Side-chain preferences of a nanobody against a nucleotidyl transferase domain protein

The target is a polymerase nucleotidyl transferase domain-containing protein from Hyphomicrobiales. Its site combines a helical patch rich in aromatic residues, a strand and loop carrying several charges, and a second helix bearing arginines. All structures and outcomes here are computed predictions, untested by experiment.

Target sequence: MTMRPSEALEMHRETIREILSRYPVSNPRVFGSVARGEDTEESDLDILVTPQPSLDYFELFRAQNEVGAAIGHSVDLRLDGEFSPRVLRRIQRDFTAL

Starting nanobody: QVQLQESGGGLVQPGGSLRLSCAASGSIVSISNVGWYRQAPGKQREPVAISFVHLPSPYAEPVKGRFTISRDNAQNKVYLQMNSLKPEDTAVYYCWLFDLGTLESSWGQGTQVTVSS

Co-folded model of the target and the binder:
């Protein structure tokens, strides 16, 4: 069964929140093709988070893998600090809450 | 979709050095987060070094002080200098790129690094 990541999000929203709550990140928001309603079965589920100061980048990678395994779809966790303020504002226009 | 091509892998003795190179299609390295991941036999792919545009470059703990990521924006390339190689560094090494404009990631096909006497 190949599900679009938007469908996986709807099915697993609470599981995603629970997993992310165990890592030093906050304010998860969906962006990218899922947020725009343009996703295909090949699309990633793109999630933006705000790191707490204690976050080790490898913890982020583990969180990404854990979410992906739980929902059966490719997940891309990004930190808001990875983006310029201009790009971050553009992404914010499309956000879908988790 | 950005295409990435790795080179520079091979067989090297413990204590040796290799320099991995990754060529990206288009002129996008300057506006992209780039990095190197590796996958040893029977293990999951893991990050080794990431060069962010807007954040400091993290290194995996086992490689700190031995590996250095760098980029050449003019030639649209990413490098991984690997010194003091150990058998546990044996893996397929993958170039990774996240285009901050399109918000899409890309992976190379990988290059084998084998550290053995």
């Amino acid at each position: 069964m190949t599900m679009r990541p938007s469908e996986a999000l709807e099915m697993h929203r609470e599981t995603i929140r629970e997993i992310l709550s165990r890592y030093p990140v906050s304010n998860p928001r969906v962006f990218g093709s899922v947020a725009r309603g343009e996703d295909t079965e090949e699309s990633d589920l793109d999630i933006l988070v705000t790191p707490q100061p204690s976050l080790d980048y490898f913890e982020l990678f583990r969180a990404q893998n854990e979410v992906g395994a739980a929902i059966g779809h490719s997940v891309d966790l990004r930190l808001d600090g990875e983006f310029s303020p201009r790009v971050l504002r553009r992404i914010q226009r499309d956000f879908t809450a988790l | 979709q950005v295409q990435l091509q790795e080179s520079g892998g091979g067989l090297v003795q413990p204590g040796g050095s290799l320099r991995l190179s990754c060529a990206a299609s288009g002129s996008i390295v300057s506006i992209s987060n780039v990095g190197w991941y590796r996958q040893a036999p029977g293990k999951q792919r893991e990050p080794v070094a990431i060069s962010f545009v807007h954040l400091p470059s993290p290194y995996a703990e086992p490689v700190k002080g031995r590996f250095t990521i760098s980029r050449d924006n003019a030639q649209n390339k990413v490098y991984l200098q690997m010194n003091s190689l150990k058998p546990e560094d044996t893996a397929v090494y993958y170039c990774w790129l996240f285009d901050l404009g399109t918000l899409e990631s890309s992976w190379g096909q990988g290059t084998q690094v084998t550290v053995s006497s």

Numbering is sequential along each chain, not by an antibody scheme. Initially, the binder's framework lies against target F58 and F61, CDR2 against target Y57 and the G81–S84 loop, and CDR3 against target F31, R78, F83 and R90. Each round modifies the running best and is compared with it.

The first round makes L55->Y + S105->R. Binder L55, in CDR2, rests on target G81 and E82, while S105, in CDR3, has no stable partner. Computed binding goes down, and the starting design stays. Y55 shifts to target L79 and G81, and R105 forms salt bridges with target D44 and D76. The tyrosine may fit poorly enough to outweigh them, though neither substitution is isolated.

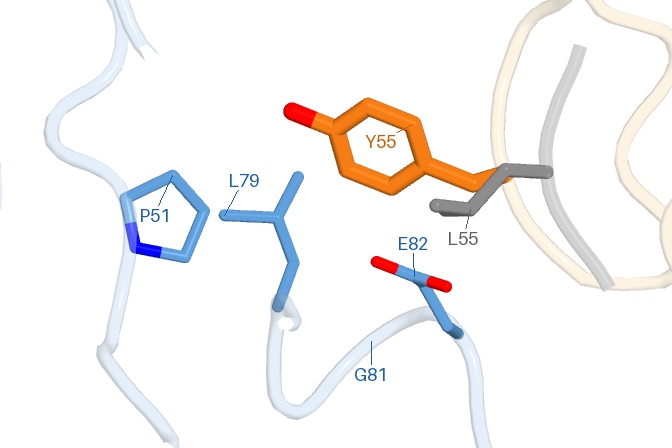
L55->Y near target L79, G81 and E82, with the old side chain gray, the new one orange and target residues blue. In every panel, a dashed line is a polar contact in that particular model; the discussion ignores those that don't recur across predictions.

Next comes F52->I + L55->E + S105->A, where F52 of CDR2 lies against target Y57 and E82. The predicted effect is strongly negative, and the set is dropped. No reliable binding mode emerges. Losing a ring and placing an acid beside target E82 are both plausible causes.

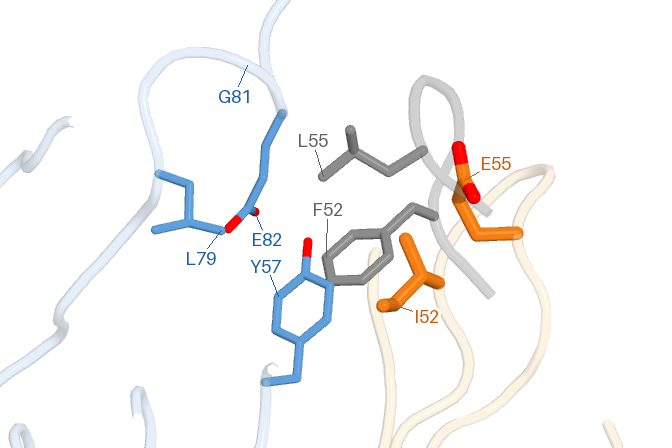
F52->I + L55->E near target Y57, G81 and E82.

N33->R replaces the CDR1 asparagine that hydrogen-bonds to target E82. Computed binding falls sharply, so N33 stays. The complex cannot be placed with confidence, which suggests that arginine, despite its complementary charge, is too long here.

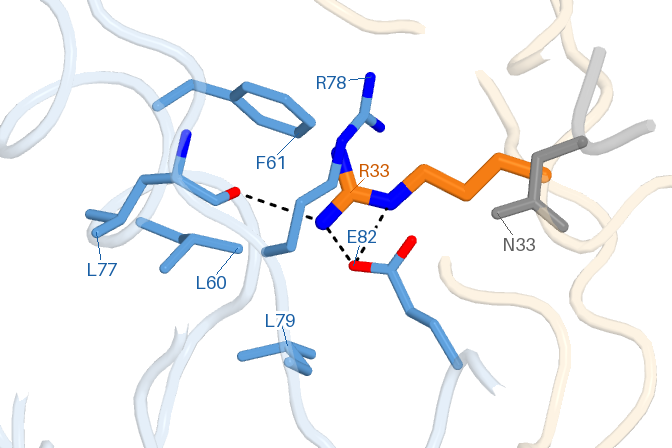
N33->R among target F61, R78, L79 and E82.

F98->Y + G101->E + L103->I alters CDR3. F98 touches target R78 and F83, the G101 backbone hydrogen-bonds to target R90, and L103 meets target F31 and F83. The predicted effect is positive, giving a new running best. E101 keeps the backbone bond and adds salt bridges to target R86 and R90, Y98 also reaches target D76, and I103 retains both aromatic partners. Charge pairing probably helps, but the three share the credit.

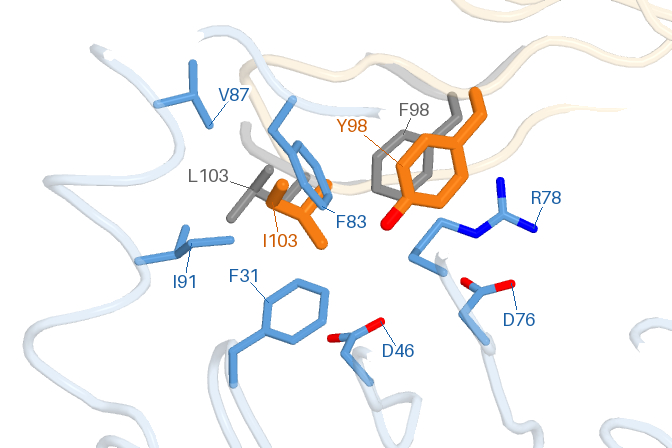
F98->Y + L103->I with target F31, D76, R78 and F83.

In F52->H + T102->D, the first position contacts target Y57 and E82, and the second, in CDR3, has no lasting contact. Computed binding goes up, and both are carried forward. H52 only grazes those partners and D102 finds none, although binder I103 gains target D46 and S105 hydrogen-bonds to target D44. The substituted residues' own contacts do not explain the gain.

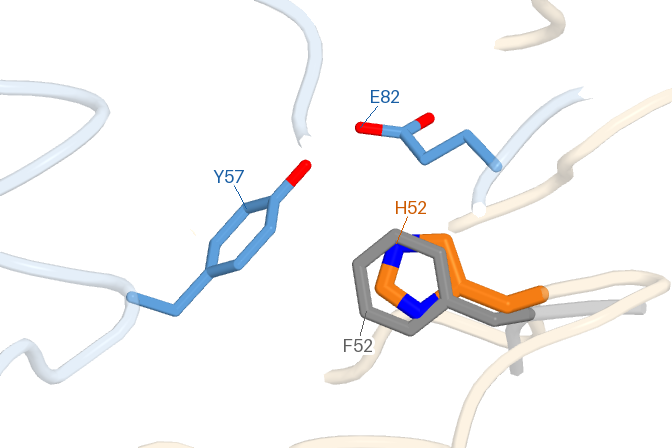
F52->H beside target Y57 and E82.

N33->Y + L100->S + S105->G removes side chains that bond to target E82, cover target F83 and bond to target D44, respectively. The variant is discarded after a large fall in computed binding. Y33 scarcely reaches the target, and binder H54 leaves the E82–S84 stretch. A new backbone bond from S100 to target S84 apparently cannot offset the losses.

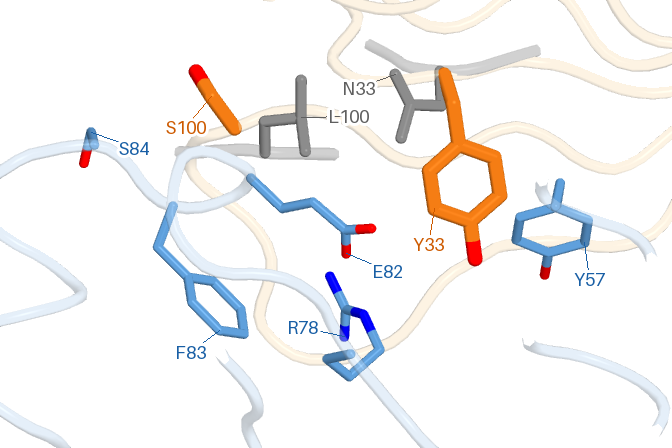
N33->Y + L100->S near target Y57, E82, F83 and S84, with the old binder laid onto the new pose.

The following round makes I50->N + L55->A + S105->Y. I50, in CDR2, sits on target Y57, L55 on target L79, G81 and E82, and S105 bonds to target D44. The predicted effect is strongly negative, leaving the running best unchanged. No dependable pose remains, perhaps because CDR2 loses two hydrophobic contacts at once.

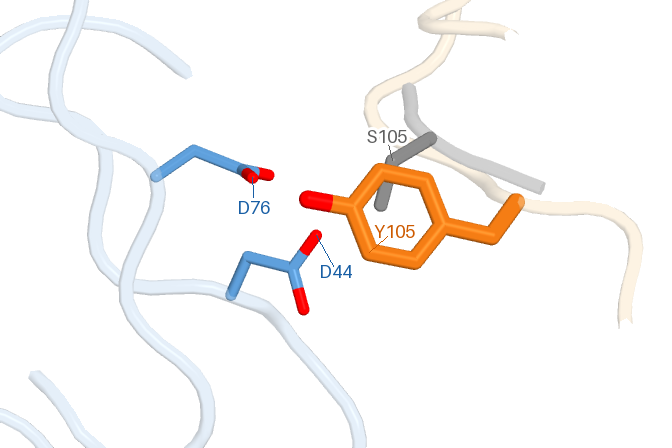
S105->Y near target D44 and D76, with the variant laid onto the earlier design's pose.

L100->Y + I103->V changes two residues that meet target F83, with I103 also touching target F31, D46 and I91. Computed binding goes down steeply, and neither is kept. Y100 adds target V87 and a backbone bond to target R90, but V103 retains only target F31. Valine may underfill this hydrophobic patch, or tyrosine may displace the loop.

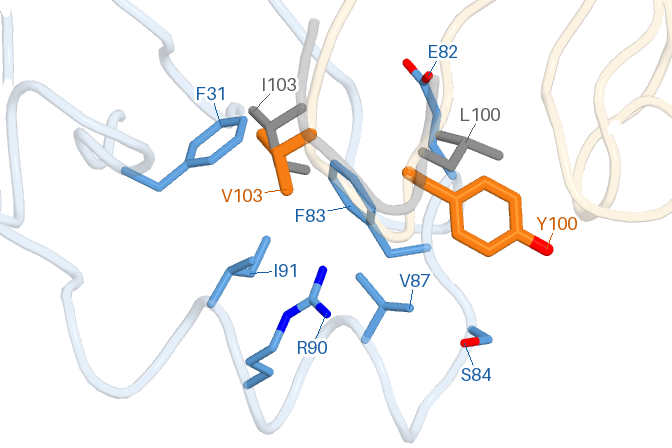
L100->Y + I103->V among target F31, F83, V87 and I91.

P58->A replaces a CDR2 proline that leans on target Y57. The predicted effect is negative, so proline stays. Alanine touches the same residue, leaving the loss unexplained by contacts, though proline's rigidity may help shape the loop.

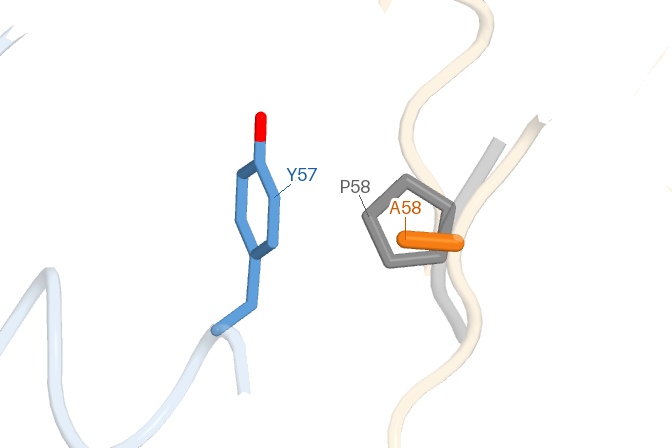
P58->A beside target Y57.

W96->F + E101->F returns to CDR3, where W96 lies on target R78 and E101 holds target R86 by a salt bridge and target R90 through its backbone. Computed binding drops heavily, and the pair is rejected. No trustworthy pose is found. Phenylalanine cannot pair with arginine's charge as glutamate does, and the smaller ring at 96 may also matter.

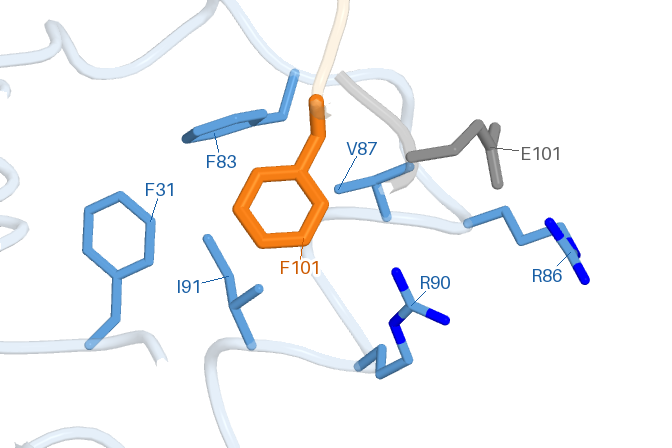
E101->F near target F83, R86, V87 and R90.

H54->K changes the CDR2 residue resting on target E82, F83 and S84. Computed binding goes up, and this becomes the running best. K54 moves to target P51, D80 and G81, while binder H52 now hydrogen-bonds to target E82 and framework Y37 to target Y57. A flexible cation probably suits this acidic loop and lets its neighbours resettle, although no salt bridge appears.

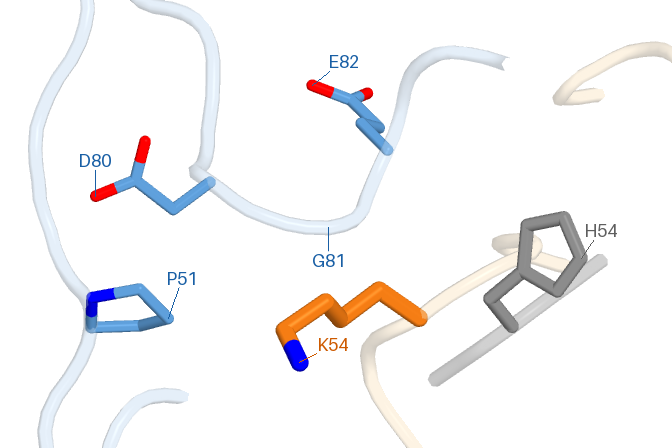
H54->K near target P51, D80, G81 and E82, with the old binder laid onto the new pose.

I50->A + Y59->L alters CDR2 residues that cover target Y57 and brush target F58, respectively. The predicted effect is large and negative, so both are abandoned. Neither replacement holds a contact, and the hydrogen bonds from binder Y37 and H52 disappear. Alanine is plausibly too small to support target Y57.

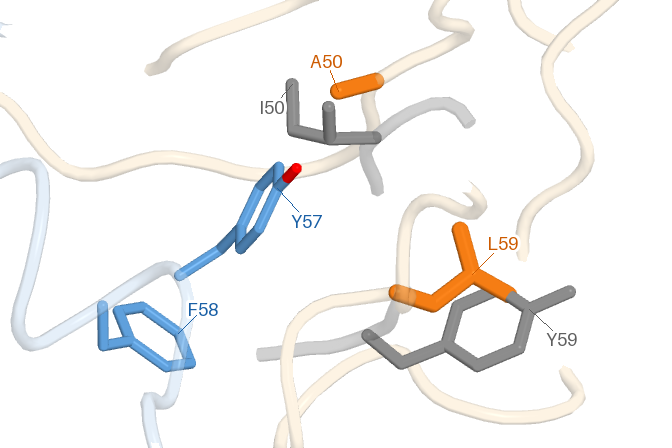
I50->A + Y59->L beside target Y57 and F58.

H52->L replaces the histidine that touches target Y57 and bonds to target E82. Computed binding goes far down, and histidine remains. Leucine keeps only target Y57, and the bond from binder Y37 is lost too. Since phenylalanine also reached both partners, a flat ring may matter here alongside hydrogen bonding.

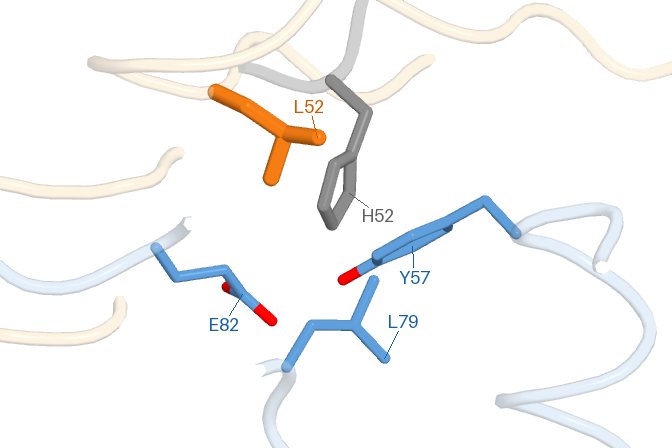
H52->L with target Y57, L79 and E82.

N33->Y + Y59->V revisits the bond to target E82 and the faint contact with target F58. The running best stands, as the predicted effect is strongly negative. Y33 still bonds to target E82 and adds target Y57, while V59 remains peripheral. However, binder Y37 and P47 lose their hold on target Y57, suggesting that the added bulk crowds them out.

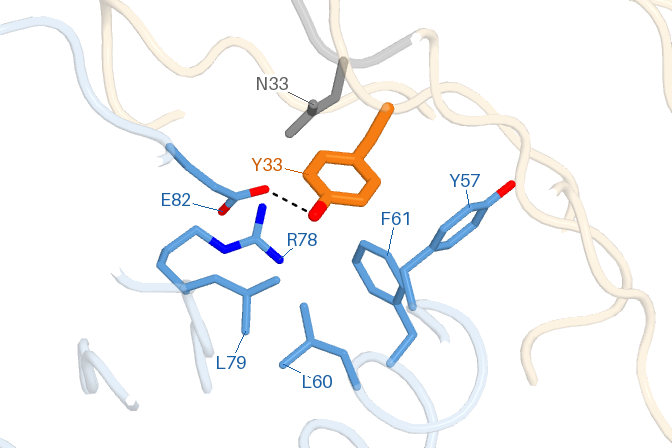
N33->Y among target Y57, F61, R78 and E82.

L55->F enlarges the binder leucine now set against target L55, D56, Y57 and L79. A steep decline in computed binding rules it out. The ring sits on target Y57, L79, G81 and E82, and binder H52 loses target E82. As with the earlier tyrosine, an aromatic ring seems to fit less well than leucine.

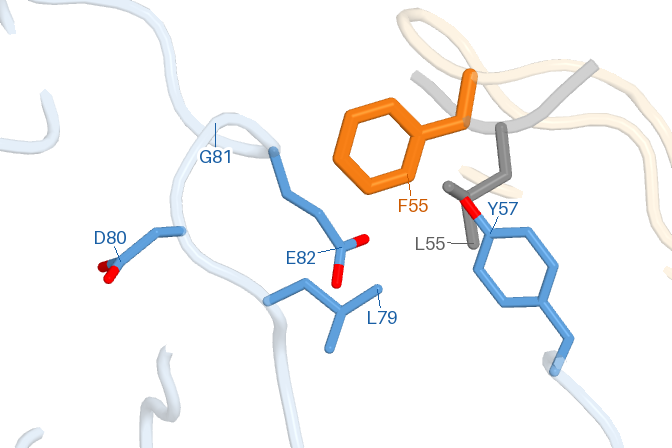
L55->F near target Y57, L79, G81 and E82, with the old binder laid onto the new pose.

Y98->G removes a side chain that hydrogen-bonds to target D76 and lies along target R78. The predicted effect is strongly negative, and tyrosine is retained. Glycine makes no sustained contact, and binder H52 loses target E82, despite new hydrogen bonds elsewhere in CDR3. The ring probably anchors the loop against the strand.

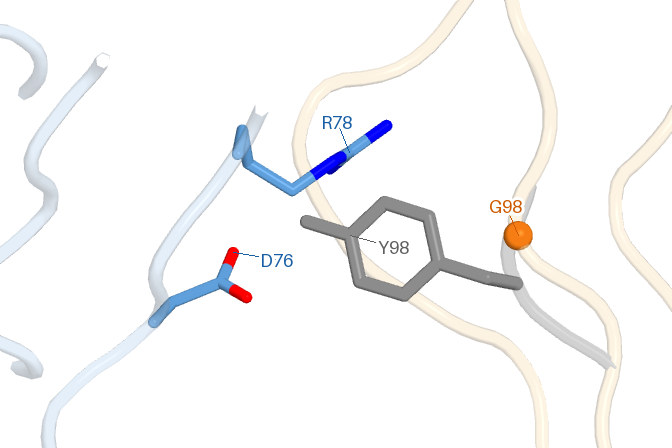
Y98->G beside target D76 and R78.

The best design overall carries F52->H + H54->K + F98->Y + G101->E + T102->D + L103->I. Its predicted binding is far better than the start's, and its interface is modelled with confidence.

Final nanobody: QVQLQESGGGLVQPGGSLRLSCAASGSIVSISNVGWYRQAPGKQREPVAISHVKLPSPYAEPVKGRFTISRDNAQNKVYLQMNSLKPEDTAVYYCWLYDLEDIESSWGQGTQVTVSS

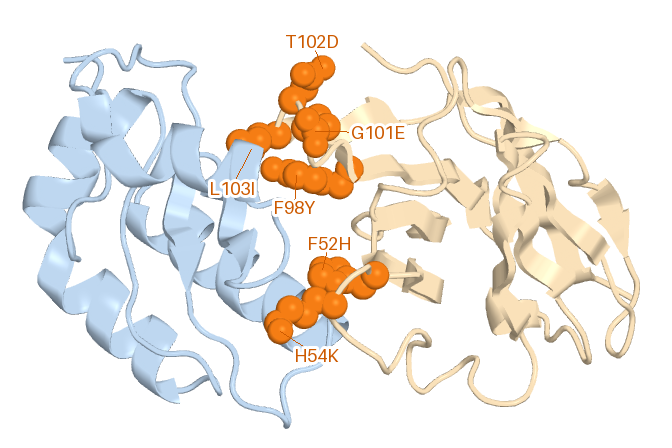
The final complex, with the target pale blue, the binder pale orange and side chains that differ from the start as orange spheres.

The predictions favor a binder that covers target Y57, F58 and F61 with Y37, P47, I50 and A60, retaining leucine at 55 and proline at 58. Target E82 suits compact hydrogen-bonding partners, binder N33 and H52, with lysine at 54 beside target D80. In CDR3, they favor tyrosine at 98 against target D76 and R78, glutamate at 101 toward target R86 and R90, and mid-sized aliphatic residues at 100 and 103 over target F83. They disfavor bulk at 33, aromatic rings at 55, leucine at 52, removing the ring at 98, and trimming 50 or 103, although the evidence on trimming comes only from combined substitutions.